Design review of a minibinder against sporulation initiation phosphotransferase F

The target was sporulation initiation phosphotransferase F from Verrucomicrobiota.

Target sequence: MPRPLILTIDDSKALRLFIAKALANFQCDTDEASNGFNAFFAIERARPDLILLDVLMPVMEGWETLRRLKAAPELADIPVIMLTSPADRPLIAELLTMGAAGTVMKPFNEAALLEAIKPVLKLKPAKR

Starting binder sequence: SSEEERRRLYDRFFDLFERLMEAVREGRGEEARRLKRELIEAFERIQEFFEEEERRERRRERRRQ

A model of the two together, with the target as the first chain:
Amino acid sequence: MPRPLILTIDDSKALRLFIAKALANFQCDTDEASNGFNAFFAIERARPDLILLDVLMPVMEGWETLRRLKAAPELADIPVIMLTSPADRPLIAELLTMGAAGTVMKPFNEAALLEAIKPVLKLKPAKR
Amino acid sequence: SSEEERRRLYDRFFDLFERLMEAVREGRGEEARRLKRELIEAFERIQEFFEEEERRERRRERRRQ
């Protein structure tokens, strides 16, 4: 796979920046959306190879975003990793049943993020 | 109701999105451009819905003090 595209959907600008900075160490491109609806505009512009999706967002919750992604045949194959909080723990089994490829619990560091991505997308370190 | 309106707005957005993706896949460029404009307008209606809900909640909080 040439440079995979990773889309982050989260209403926290600080978290989106942290994730983008962590992924800058690898041969990939990144995109972002601040809510579930903006995610669909981003997907139309450029189809991602992986989606990192926050569970709790104000306009459209990540649960509903995941459902809509998996209901669309053209998008259902895109792996989705849920960005969860401790309050989301009761939902994790259902998110996986709905088709999430994995989860990573907030707060996370770069290593935890990459371990969550590793099973679903091969990332090559950036060349020096 | 607010819940019924929210559902109608979401359903319209996603109906337009599915139609846009189909038009793009089939090379129907002018239709795709039109659908993209309609999708943006549908999103604007959703934004207005949430802004109005916020204004209603602020008015309720003021009355409760």

Nothing was measured in a lab, and every structure and outcome here was a computed prediction.

The first design changed the binder's aspartate 11 to glutamine. Asp11, in the first helix, formed a salt bridge with the target's Arg68. My read of the prediction was that the edit probably made no real difference to affinity. Gln11 only grazed Arg68, which suggested that the salt bridge had contributed little. The starting sequence remained the running best.

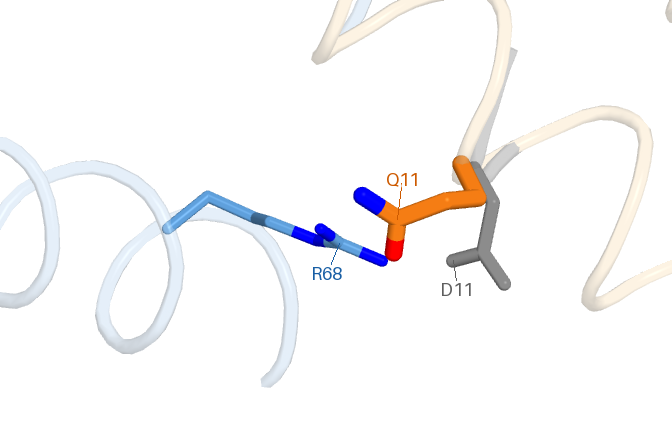
Aspartate 11 to glutamine, with the old side chain in gray, the new one in orange and the target's Arg68 in blue. Here and below, any dashes link polar atoms that lie close in one sampled model; the text follows the consensus of the predictions, so the two can differ.

The second design changed phenylalanine 13 to tryptophan. Phe13, also in the first helix, rested against the target's Phe37, Phe40 and Phe41. On a quick pass, the edit seemed to hurt predicted binding. No reliable bound structure emerged, so the new contacts were unknown, but the larger indole ring may have fitted poorly among the target's aromatic rings. Phe13 stayed.

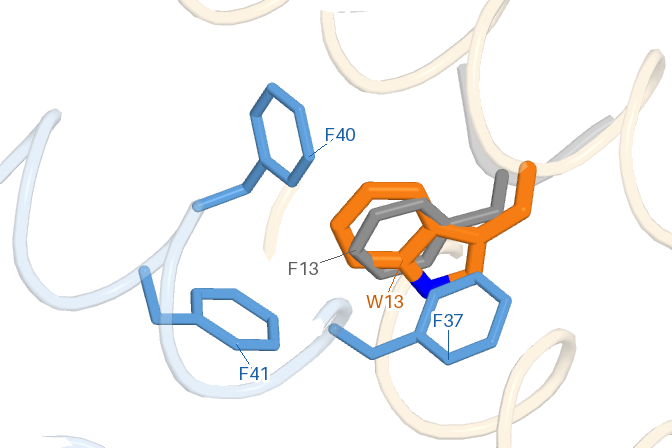
Phenylalanine 13 to tryptophan, beside the target's Phe37, Phe40 and Phe41.

The third design combined tyrosine 10 to valine with phenylalanine 43 to tyrosine. In the first helix, Tyr10 touched the target's Phe37, Met60 and Glu64 and hydrogen-bonded to the backbone of its Val59. In the second helix, Phe43 lay against the target's Phe37 and Phe41. The computed binding call for the pair was a gain.

Val10 kept only the contact with Phe37. Tyr43 retained the aromatic contacts, leaned on the target's Asn38, and hydrogen-bonded to both that residue and the target's Asn35. The new hydroxyl may have satisfied these polar groups beside the hydrophobic patch, or the smaller valine may have eased crowding, but neither edit was tested alone. Both were carried forward in the new running best.

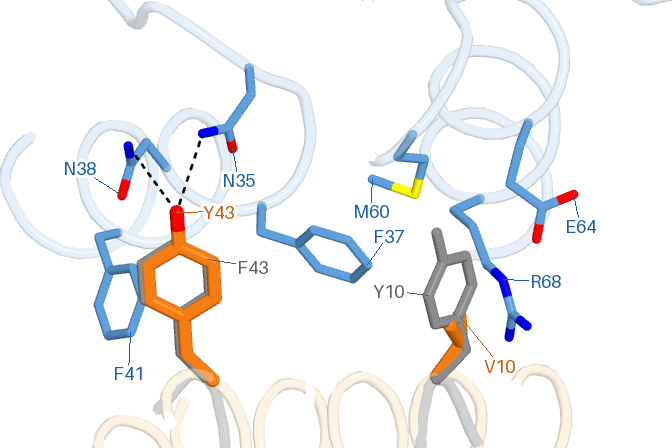
Tyrosine 10 to valine and phenylalanine 43 to tyrosine, with target residues including Asn35, Phe37, Asn38, Phe41 and Met60.

The fourth design paired leucine 20 to histidine with tyrosine 43 to leucine. Leu20, in the first helix, touched the target's Glu44, while Tyr43 made the aromatic contacts and hydrogen bonds just described. The combined change badly hurt predicted binding. The binder could not be placed with confidence. Leucine lacks tyrosine's ring and hydroxyl, and histidine is more polar than the leucine it replaced, so either edit could have been responsible. Neither was kept.

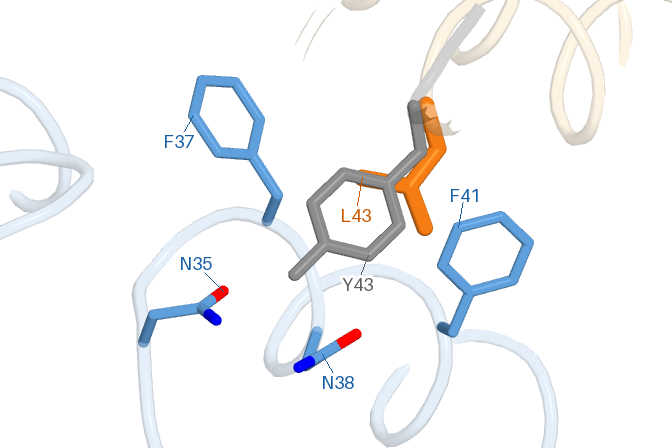
Tyrosine 43 to leucine, near the target's Asn35, Phe37, Asn38 and Phe41.

The fifth design changed phenylalanine 14 to glutamate. From the first helix, Phe14 reached in among the target's Phe37, Phe40, Met60 and Arg68. Put simply, the binder was predicted to stick far less tightly than the running best. There was no dependable structure to inspect. Although glutamate could in principle pair with Arg68, losing the ring and burying a charge among mostly nonpolar neighbours probably cost much more. The edit was dropped.

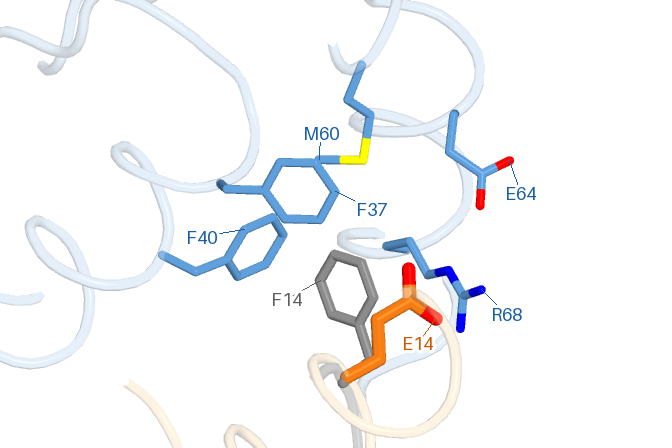
Phenylalanine 14 to glutamate, overlaid on the earlier design's pose near the target's Phe37, Phe40, Met60, Glu64 and Arg68.

The sixth design combined phenylalanine 14 to leucine with tyrosine 43 to glutamate. Both old rings touched the target's Phe37, with Phe14 on the side toward its Met60 and Tyr43 on the side toward its Asn35 and Asn38. I read the prediction as a probable large loss in affinity. The complex was too uncertain to show new contacts. Removing an aromatic ring from each helix plausibly stripped away much of the packing, though the effects could not be separated. The running best was unchanged.

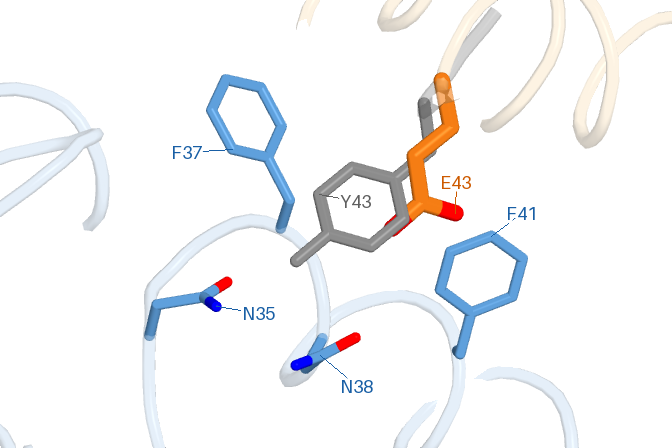
Tyrosine 43 to glutamate, overlaid on the earlier design's pose beside the target's Asn35, Phe37, Asn38 and Phe41.

The seventh design changed phenylalanine 14 to tyrosine, adding a hydroxyl to the ring that met the target's Phe37, Phe40, Met60 and Arg68. At a glance, the edit seemed to hurt modelled binding severely. Tyr14 touched the same residues, while the binder's Met21 lost its contact with the target's Glu44. These contacts did not explain so large a drop. One possibility was that the site tolerated polar groups poorly, as the glutamate result had also suggested. Phe14 was retained.

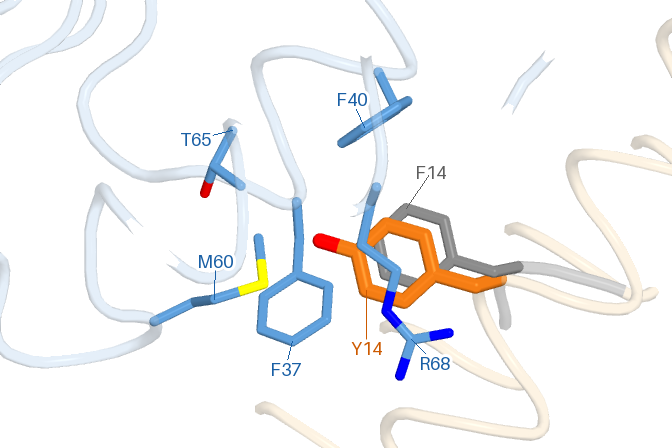
Phenylalanine 14 to tyrosine, among the target's Phe37, Phe40, Met60, Thr65 and Arg68.

The eighth design changed phenylalanine 17 to methionine. Phe17 sat a turn further along the first helix, against the target's Phe40 and Leu75. The predicted binding call was a large loss. No trustworthy arrangement of the two proteins was found. Since methionine is also hydrophobic, the position probably depended on the broad, rigid face of a ring, which a flexible chain could not supply. The edit was discarded.

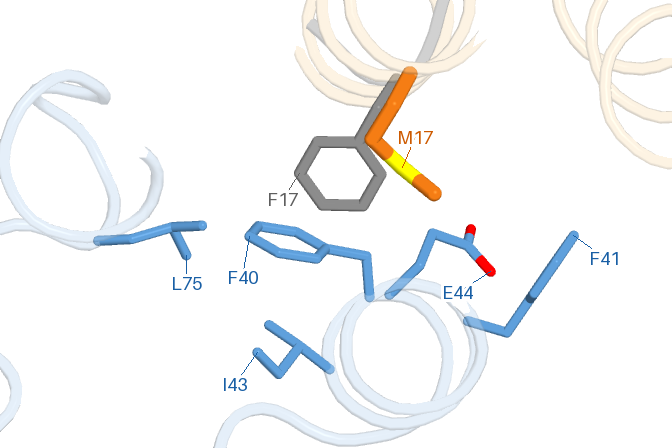
Phenylalanine 17 to methionine, with the target's Phe40, Phe41, Ile43, Glu44 and Leu75.

The ninth design changed phenylalanine 14 to arginine, replacing the ring held between the target's Phe37, Phe40, Met60 and Arg68. The change greatly weakened predicted binding. The binder's placement was unresolved, but arginine would likely have brought a positive charge into a greasy site and close to Arg68. With either charge and an added hydroxyl all faring poorly, the position appeared to need a nonpolar side chain. The running best kept Phe14.

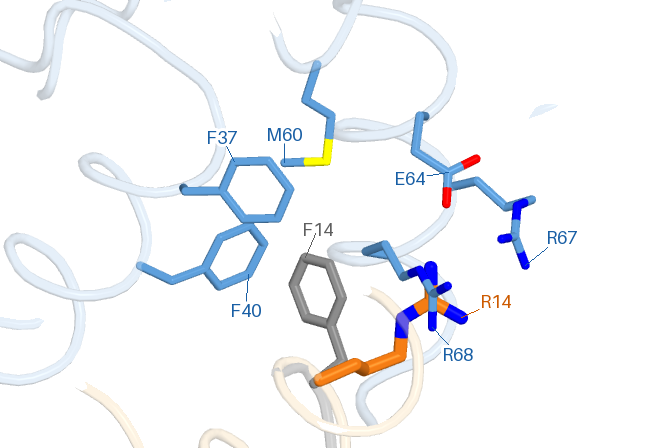
Phenylalanine 14 to arginine, overlaid on the earlier design's pose with target residues including Phe37, Phe40, Met60 and Arg68.

The tenth design changed arginine 6 to proline, early in the first helix. Arg6 had formed a salt bridge with the target's Glu64 in the starting design, but in the running best it only brushed the target's Val59. In plain terms, the binder was expected to hold on much less tightly. Pro6 made no consistent contact with the target. Losing so faint a contact hardly accounted for the result; more likely proline, which lacks a backbone amide hydrogen, disturbed the helix. Arg6 stayed.

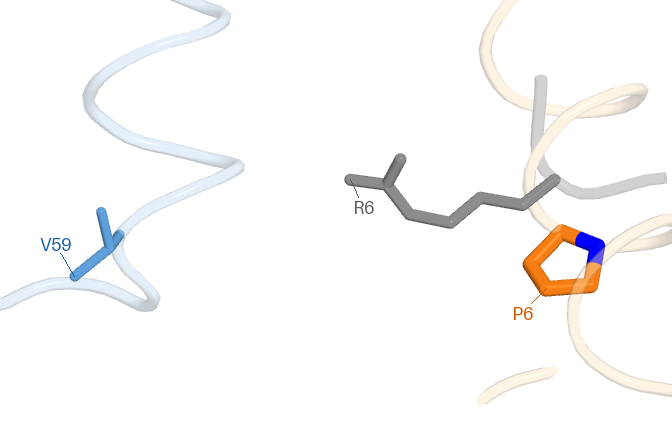
Arginine 6 to proline, near the target's Val59.

The eleventh design changed phenylalanine 50 to tyrosine. Phe50, in the second helix, rested on Val59 in a target loop. My reading here was a probable gain in predicted affinity. Tyr50 kept that contact and added a hydrogen bond to the Val59 backbone, and the binder's Arg6 regained its salt bridge with the target's Glu64. This hydroxyl had found a partner, which probably helped to secure the helix against the loop. The design became the running best.

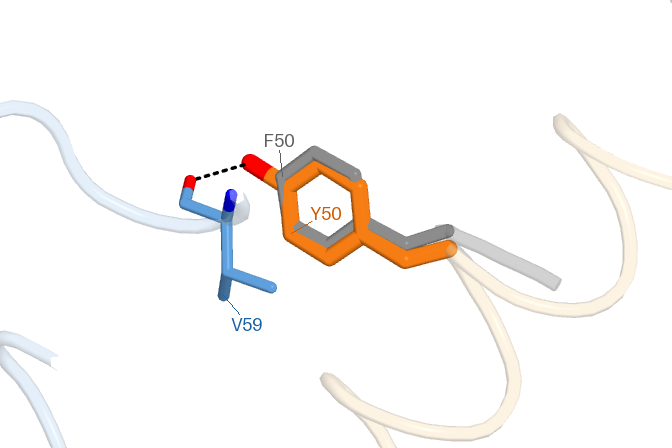
Phenylalanine 50 to tyrosine, beside the target's Val59.

The twelfth design repeated phenylalanine 13 to tryptophan, now in a binder carrying Val10, Tyr43 and Tyr50. Phe13 still lay against the target's Phe37, Phe40 and Phe41. On a quick look, the edit seemed to do great harm to computed binding. Again no credible bound structure emerged. Losses in both backgrounds supported the inference that tryptophan was too bulky here, and the edit was set aside.

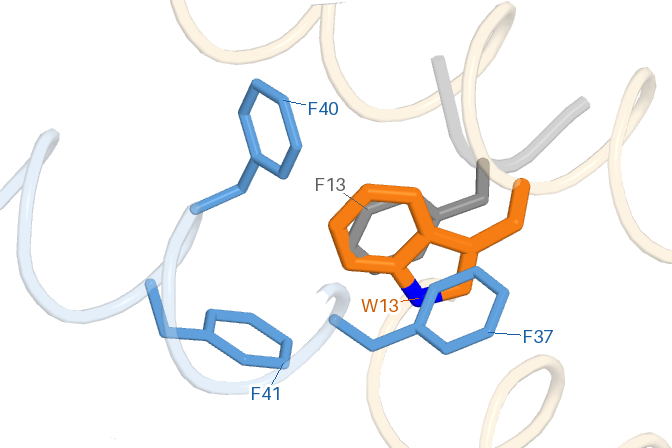
Phenylalanine 13 to tryptophan, shown with the target's Phe37, Phe40 and Phe41.

The thirteenth design changed leucine 39 to aspartate. Leu39, in the second helix, touched the target's Phe41. The modelled binding call was a large loss. Asp39 still met Phe41, while the binder's Phe17 lost contact with the target's Leu75 and picked up its Glu44. A carboxylate is costly to pull out of water and press against a nonpolar ring, and the shift at Phe17 suggested that the disturbance had spread to the other helix. Leu39 was kept.

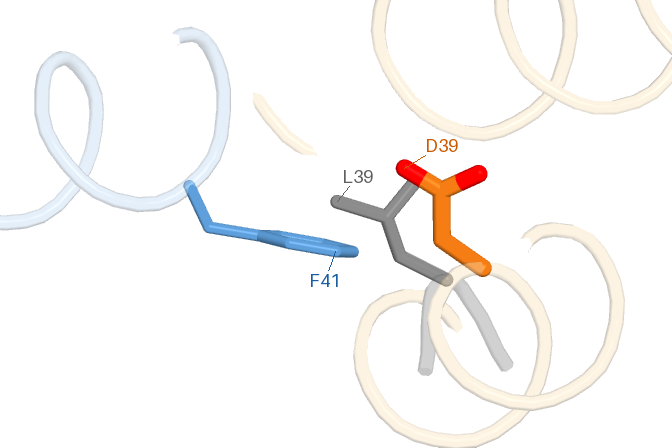
Leucine 39 to aspartate, next to the target's Phe41.

The fourteenth design changed tyrosine 43 to histidine. Tyr43 lay against the target's Phe37, Asn38 and Phe41 and hydrogen-bonded to its Asn35 and Asn38. The change hurt predicted binding. His43 still touched the phenylalanines but no longer engaged the asparagines, probably because it was too short. This single edit supported the value of tyrosine's reach at the position, and Tyr43 remained in the running best.

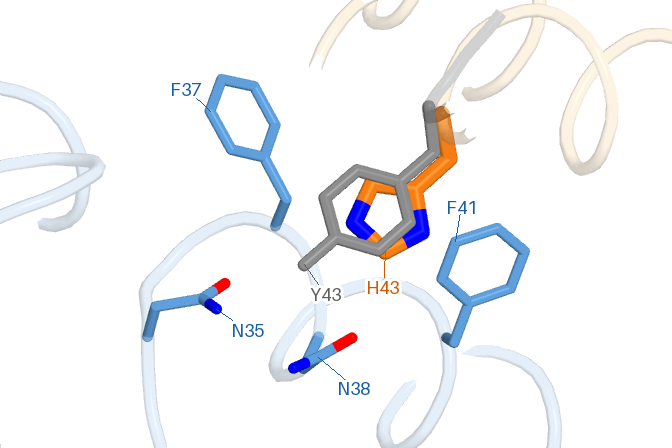
Tyrosine 43 to histidine, with the target's Asn35, Phe37, Asn38 and Phe41.

The fifteenth design paired valine 10 to asparagine with isoleucine 46 to arginine. Val10 and Ile46 touched the target's Phe37 from the first and second helices, respectively. Simply put, the binder was predicted to grip the target far less tightly. Its position was too uncertain for new contacts to be assigned. Both edits put polar groups where nonpolar ones had covered Phe37, a plausible cause, although neither could be blamed individually. Both were dropped.

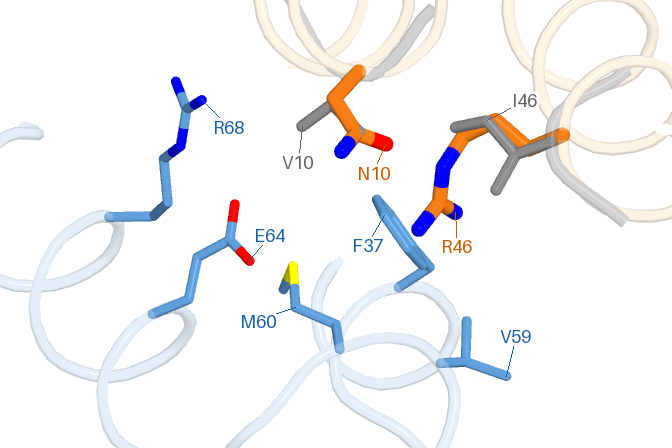
Valine 10 to asparagine and isoleucine 46 to arginine, overlaid on the earlier design's pose with target residues including Phe37, Val59 and Met60.

The sixteenth design changed valine 24 to lysine. Val24, late in the first helix, made only glancing contact with the target's Glu44. My read of this prediction was a probable gain in affinity. Lys24 lay along Glu44, formed a salt bridge with it and hydrogen-bonded to its backbone, while the binder's Lys36 gained a contact with the target's Phe41. Lysine's length and positive charge likely let it engage an acidic residue that valine could scarcely reach. The edit was kept.

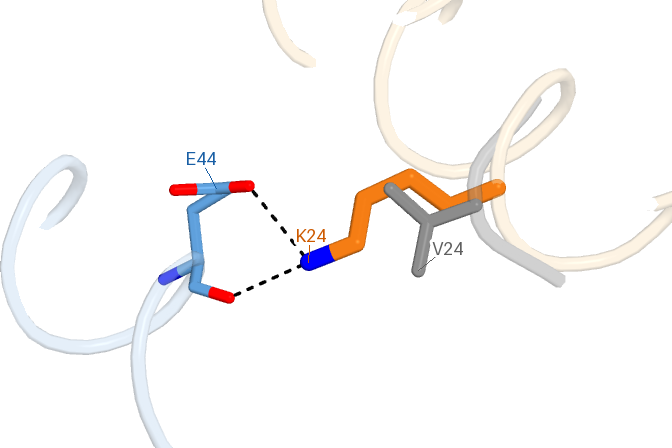
Valine 24 to lysine, beside the target's Glu44.

That design was the best overall, with predicted binding far better than at the start and a confidently modelled interface. It carried tyrosine 10 to valine, valine 24 to lysine, phenylalanine 43 to tyrosine and phenylalanine 50 to tyrosine.

Final binder sequence: SSEEERRRLVDRFFDLFERLMEAKREGRGEEARRLKRELIEAYERIQEFYEEEERRERRRERRRQ

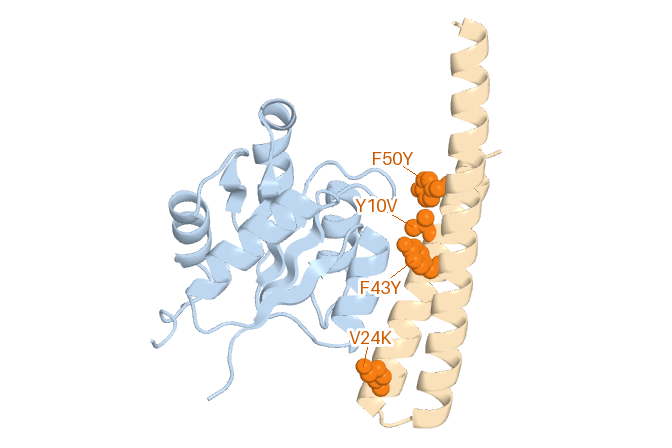
The whole final complex, with the target in pale blue, the binder in pale orange and the side chains that differ from the start as orange spheres.

Overall, the predictions favored a close-fitting nonpolar cover over the target's Phe37, Phe40 and Phe41. On the binder, phenylalanine at positions 13, 14 and 17 outperformed every replacement tried, and leucine did far better than aspartate at 39. The binder's Val10, Ile40 and Ile46 completed the cover, though none was tested individually. Around that core, the predictions favored polar groups long enough to reach a partner on the target: tyrosine at 43 for Asn35 and Asn38, tyrosine at 50 for the Val59 backbone, and lysine at 24 for Glu44. The salt bridge from the binder's Asp11 appeared dispensable.

The predictions argued against charge at binder positions 14 and 39, extra bulk at 13, a flexible chain in place of the ring at 17, a shorter ring at 43 and proline at 6. They favored an added hydroxyl where it found a hydrogen-bond partner, as at 50, and strongly disfavored one in the mostly nonpolar surroundings of 14.